Side-chain changes in a nanobody modelled against a bacterial peptidase M14 domain-containing protein

The starting design is a nanobody that sits against a helix, loop and strand of its target, a bacterial peptidase M14 domain-containing protein. Every structure and effect on binding described here is computed rather than measured. Residues are numbered sequentially along each chain, not by an antibody scheme.

Target sequence: MLKSSFSAALLSLGLTLAQPAAAQNSYFFPAAQASTFDSKIPTPEQFLGYAIGTHYTRTDQIVAYLRELDRVSDRVSLRTIGTTFEERPQVVATITAPQNQQNLAGLQQARRALVDPAQPAPDYRKLPVVVSLNFGVHGNESSSSEAALLLAYYLTASTSPETQQWLEQSVITIDPLENPDGRDRASHWFD

Starting nanobody: QVQLVESGGGLVQAGGSLRLSCAASGSISGALQVGWYRQAPGKQREVVATSLDDGRTYYADSVKGRFTISRDNDKNTVDLQMNNLKPEDTADYYCRAKILEEDGETENYWGQGTQVTVSS

Computed backbone of the complex, before any changes:
């Protein structure tokens, strides 16, 4: 008789109080199946202070998040490729295994040798695949760029063996804000 | 351009201590991140400890409480104090500095490594 009332109360409280960062990750990445995430890597929500999709995420916030990933993770390097007409920085994140990050110049040189008949051909089967992902191409920039942040988080923070193997075999570039300068500046063009 | 040179590796019995030192050819006081990494034979290189420019430090779970990273801005060095060493700490140890260069790009510099062997 006394046993049943305690069990019900504890279960109710546990559901309402158990909202750690890992629980939020399960909401966005349910297919990851209890994949563990490196707790040193902030989620987009932890960094921005709001859940993805509940606010407009500005360009400077997107760049700031990627710079934080670069600061804290060995999987990330960030390159500034220029500025927009409105002087906003354009960045590209490179996400790959730490050993590939250590040898990016060598990997780039080996890829150039594949297309240069004057150079020895490397064994292309041992080179990581380069995957280029561009976001923010159409009028729904916020939702596409938010997907870029979630993907960058997953690739950076996941400790799963599958993710580690993917990053060993791939060099992934993410352009979170690919936006042709002249096309999205209609007010600028008509002024 | 920064060069990193590690020293202080060697053979030590389990339970012993070593201090690794990483000397930089240029200033690292403004480096976004400095750190120590290790690679055991047949395994992937892994982070051991990092120190960020805002004072945050991070340690691998396997070394927390035993290892301490520190900077010495006067000597331009990054040290790793390793206490209570275990055979599983046997690896090549590498120093890394992540530096924001004047052109706005972040550059990664790595040392050549120093071997640590922990015998049982």

The binder's CDR2 places Asp53 and Asp54 against Arg71 in the target's helix. From CDR3, Lys98 and Thr106 engage target Asp70, Arg96 pairs with Asp74 in the loop, and Glu105 rests on Arg79 and Thr80 in the strand. Framework residues reach the target's Asp74, Gln99 and Gln102.

The first candidate carries L52V in CDR2, and its predicted hold on the target is much stronger. Leu52 only grazes the target's Arg71 and Val72, whereas the shorter valine packs against Arg71. Binder Tyr58 also gains contact with Val72, although Arg45 loses its hydrogen bond to target Gln102. The smaller side chain may let CDR2 settle closer to the helix. This candidate becomes the working design.

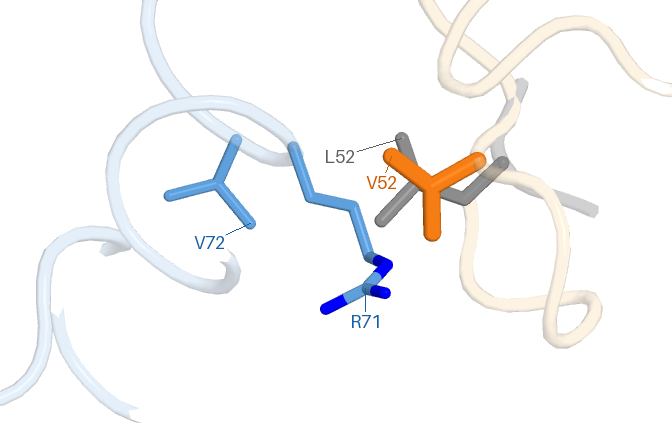
L52V beside Arg71 and Val72, with the old side chain in gray, the new one in orange and target residues in blue. Dashes in these pictures mark polar contacts in a single prediction; the text counts only contacts that most of the models share.

Against the working design, R56D in CDR2 likely loses on binding by a wide margin. Arg56 forms a salt bridge with target Glu68, though it also lies near the like-charged Arg71. With aspartate the binder adopts a different pose, in which the residue merely brushes target His55. A negative charge close to Glu68 and to the binder's own Asp53 and Asp54 may be unwelcome. Arg56 stays.

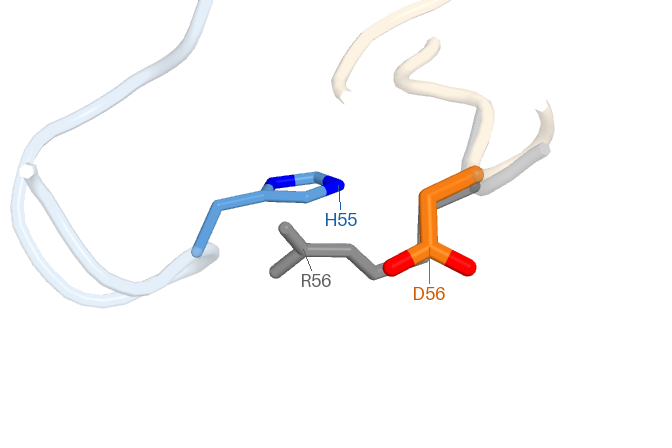
R56D near target His55, with the old binder laid onto the new pose.

The combination of D54N, R56S, Y58F and G104L is expected to weaken binding greatly. In the working design, Asp54 has no steady contact, Arg56 pairs with target Glu68, Tyr58 lies against Lys40 and Val72, and Gly104 makes a backbone hydrogen bond with Thr80. The variant has no reliable pose, so its contacts are unknown and no single mutation can be blamed. None is kept.

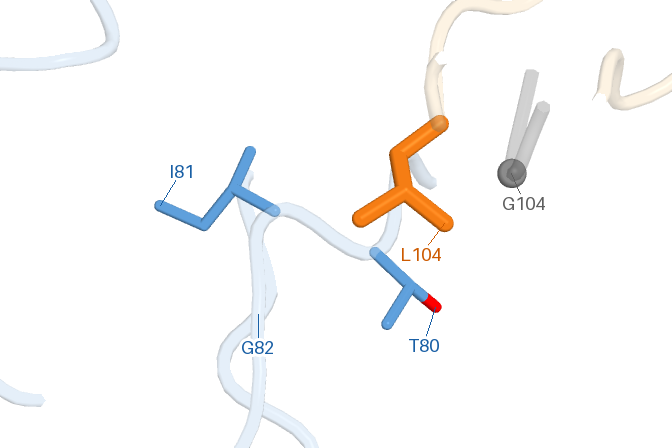
G104L beside target Thr80, Ile81 and Gly82.

A binder with Y58K, K98I, G104W and E105D is predicted to fall far short of the working design, and cannot be placed with confidence. Lys98 normally forms a salt bridge with target Asp70 and hydrogen bonds to the backbone of Asp70 and Ser73, which an isoleucine side chain cannot do. That is a plausible cost, but Tyr58's packing, Gly104's backbone bond and Glu105's salt bridge with target Arg79 are at stake too. The set is discarded.

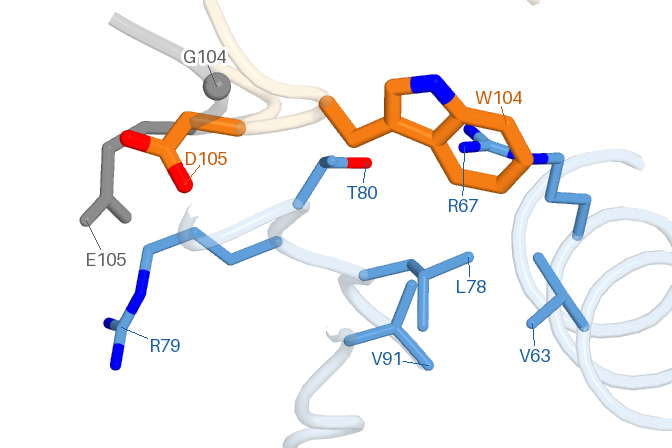
G104W and E105D near target Arg67, Leu78, Arg79 and Thr80, with the variant laid onto the earlier pose.

In the L32S variant, altered in CDR1, the modelled hold on the target is weaker. Leucine and serine alike make only marginal contact with the target's Asp70 and Arg71, so the contacts do not explain the loss. Leucine may help support the binder's own loops, and it is retained.

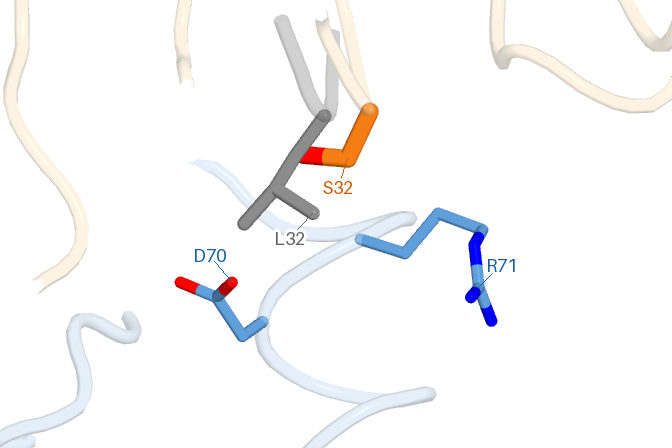
L32S beside target Asp70 and Arg71.

Together, D53N, R56K, D103G and E105A likely lose heavily to the working design. They alter the binder's partners in salt bridges with target Arg71 (Asp53), Glu68 (Arg56) and Arg79 (Glu105), while Asp103 scarcely reaches Thr80. No dependable pose emerges. Removing so much negative charge near target arginines could matter, but the effects cannot be separated, and the candidate is dropped.

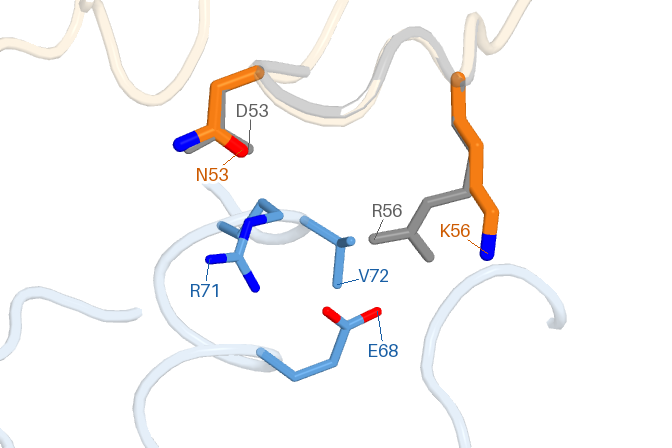
R56K and D53N near target Glu68, Arg71 and Val72, with the variant laid onto the earlier pose.

T106P, in CDR3, is expected to weaken binding severely. Thr106 hydrogen bonds to both the target's Asp70 and the backbone of Leu78, linking helix and strand. Proline has neither a hydroxyl nor a backbone NH, and it restricts the loop's shape, which may be why the variant finds no convincing pose. Threonine remains.

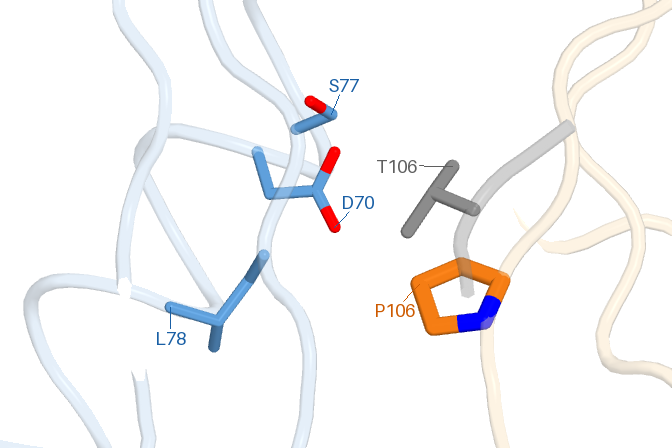
T106P beside target Asp70, Ser77 and Leu78.

The binder with E105T is predicted to outbind the working design. Glu105 packs against target Arg79 and forms a salt bridge with it. Threonine gives up the charge pairing but keeps the packing and adds a hydrogen bond to the backbone of Thr80. On either side, binder Asp103 and Thr106 gain backbone hydrogen bonds with Thr80 and Leu78. A short polar residue apparently lets CDR3 lie snugly along the strand, and E105T is carried forward.

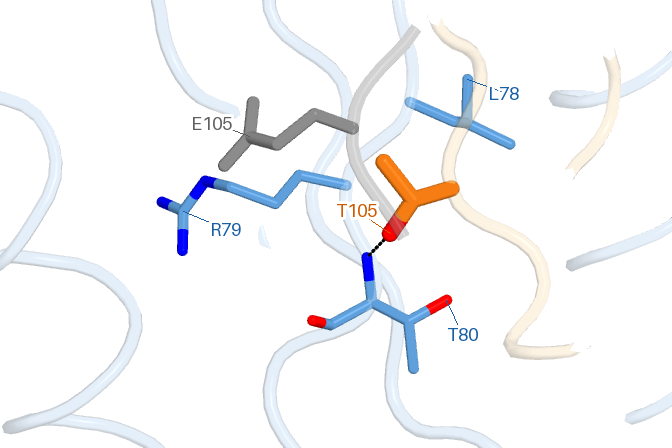
E105T beside target Leu78, Arg79 and Thr80.

With L100D, also in CDR3, the computed hold on the target is much weaker. Leu100 packs against target Arg67, and aspartate replaces that contact with a salt bridge. The new pairing evidently does not compensate, perhaps because the charge is costly to strip of water or disturbs the loop. Leucine is kept.

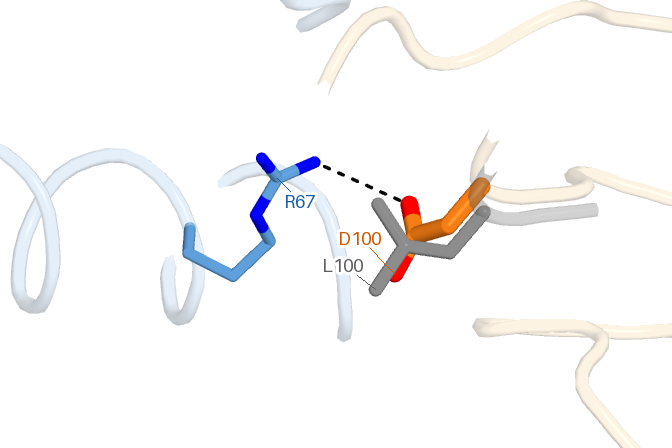
L100D beside target Arg67.

Against the working design, T105W likely loses by a large margin. Tryptophan still packs on target Arg79 but lacks threonine's hydrogen bond to the Thr80 backbone. Binder Gly104 gains a backbone bond to Thr80 as Asp103 loses one, and Leu32 loses the packing it has by now on target Asp70 and Arg71. The large ring seems to shift the loops, and it is rejected.

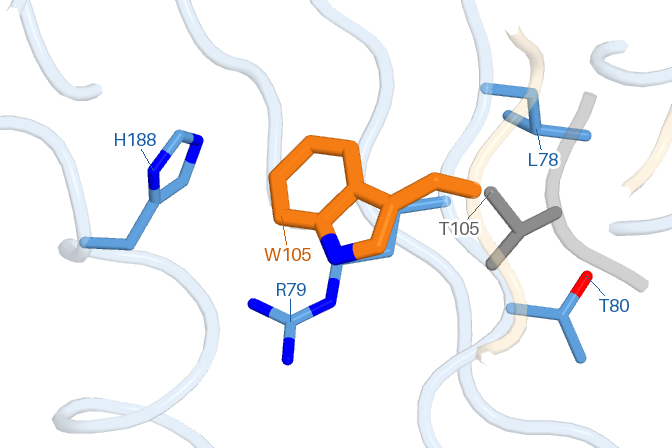
T105W among target Leu78, Arg79, Thr80 and His188.

L100T is expected to leave binding about unchanged. Threonine makes only glancing contact with target Arg67, where leucine packs against it, which suggests that this packing contributes little in itself. The working design keeps Leu100.

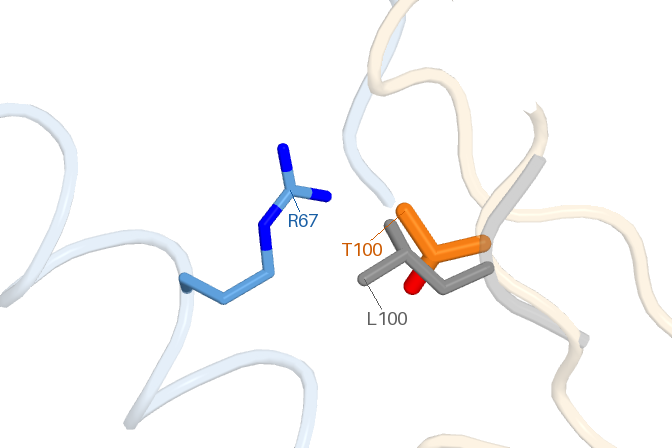
L100T beside target Arg67.

A binder with Q33I, Y58D, R96K and D103L is predicted to underperform the working design badly. Beforehand, Gln33 lightly touches target Arg71 and Asp74, Tyr58 packs on Lys40 and Val72, Arg96 pairs with Asp74, and Asp103 bonds to Thr80 through its backbone. The variant's placement is too uncertain to show which change matters, and all are set aside.

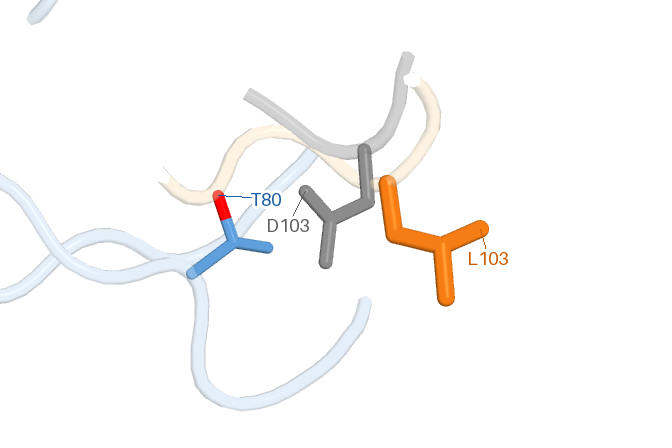
D103L near target Thr80, with the variant laid onto the earlier pose.

In the variant with R56S, T57I, Y58R and T105S, the predicted hold on the target is stronger. Ser56 has no steady contact, so both the Glu68 salt bridge and the like-charge approach to Arg71 disappear. Position 57 makes no lasting contact either way. Arg58 keeps tyrosine's packing on target Lys40, gives up Val72 and forms a salt bridge with Asp38. Ser105 preserves threonine's contacts and adds a hydrogen bond from its own backbone to Thr80.

Elsewhere, binder Gln33 gains hydrogen bonds to the backbone of target Asp70 and Ser73, and Tyr37 packs on Pro98, while Leu32 loses some packing and Arg96 loses its salt bridge with Asp74. Better placement of positive charge may help, but no mutation can be credited alone. All four enter the working design.

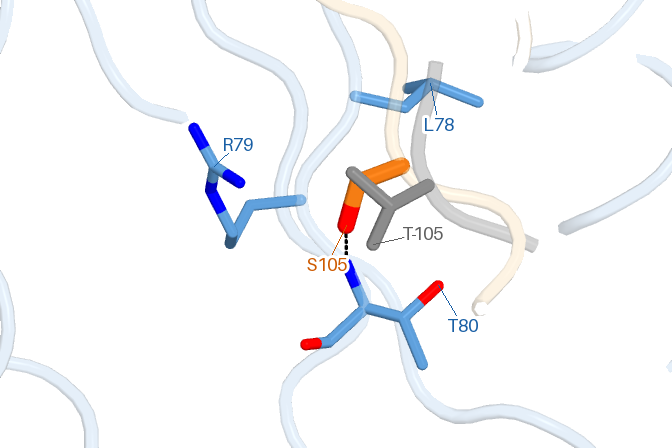
T105S beside target Leu78, Arg79 and Thr80.

Against this working design, L100I likely loses substantially. Leucine now only skims target Arg67, as does isoleucine. The differences arise in the framework, where Tyr37 loses packing on target Asp74 and Pro98, Gln44 loses Glu168, and Arg45 gains packing on Gln102. Local contacts offer no explanation, nor does branching near the backbone, since threonine shares it and is tolerated in the earlier design. Leu100 stays.

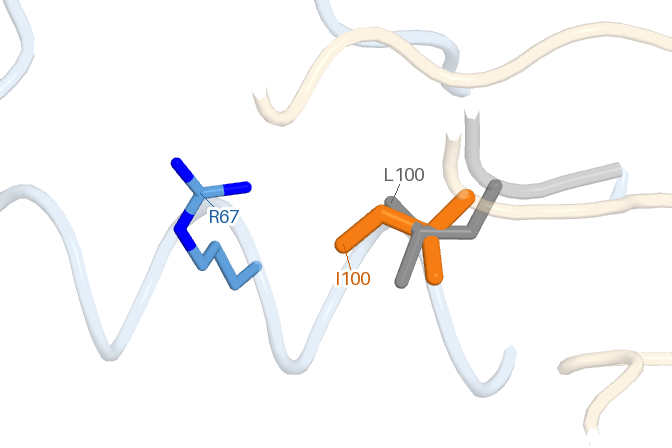
L100I beside target Arg67.

D53L, in CDR2, is expected to weaken binding greatly. Asp53 both packs against target Arg71 and forms a salt bridge with it, while leucine makes no steady contact. Binder Tyr37, Arg45 and Trp110 also lose packing on target Pro98 and Gln99, suggesting that this charge pair steadies the whole pose. Aspartate is retained.

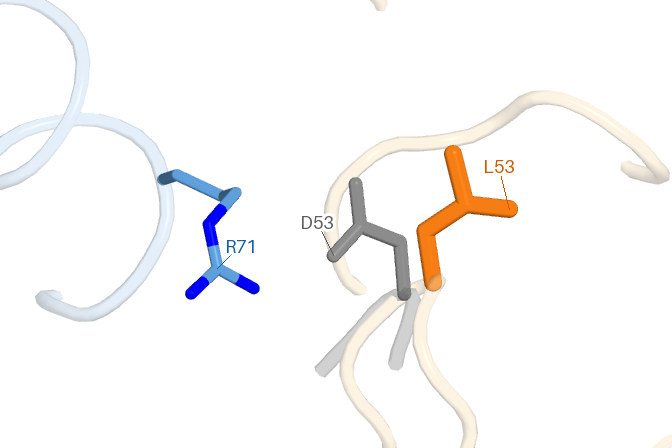
D53L beside target Arg71.

The binder with G104N is predicted to roughly match the working design. Glycine and asparagine both hydrogen bond to target Arg67 through their backbone, so the added side chain appears to contribute little. Gly104 remains.

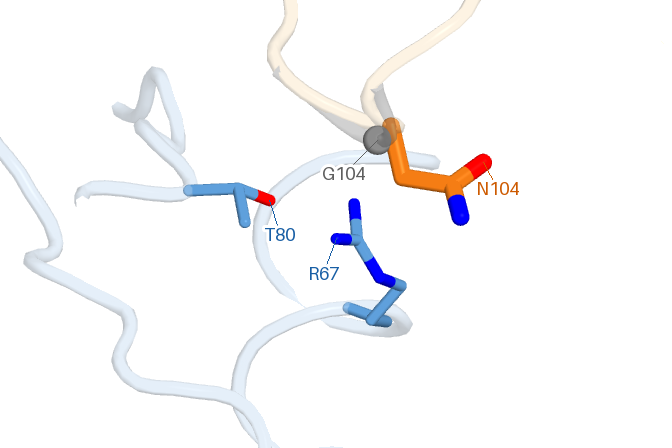
G104N near target Arg67 and Thr80.

The best design overall carries L52V, R56S, T57I, Y58R and E105S, the last by way of threonine. It has a confidently modelled interface and is predicted to bind far better than the start.

Final nanobody: QVQLVESGGGLVQAGGSLRLSCAASGSISGALQVGWYRQAPGKQREVVATSVDDGSIRYADSVKGRFTISRDNDKNTVDLQMNNLKPEDTADYYCRAKILEEDGSTENYWGQGTQVTVSS

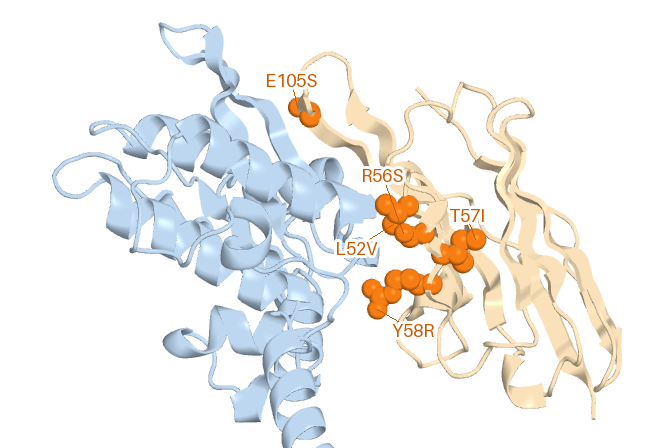
The final complex, with the target in pale blue, the binder in pale orange and side chains that differ from the start as orange spheres.

The predictions favor a binder that meets target Arg71 with an acidic residue at 53 and a compact hydrophobic one at 52. Along the target's Leu78 to Thr80 strand, they favor small hydroxyl-bearing residues, serine or threonine at binder position 105 and threonine at 106, with the backbone free to hydrogen bond. The best model also pairs binder Lys98 with target Asp70 and Arg58 with Asp38, and sets framework Tyr37 and Trp110 against Pro98, though none of these is tested alone. Leucine is worth keeping at binder positions 32 and 100, with threonine tolerated at 100. The predictions argue against aspartate at 56 or 100, isoleucine at 100, leucine at 53, tryptophan at 105 and proline at 106, and against assuming that an added salt bridge will improve binding.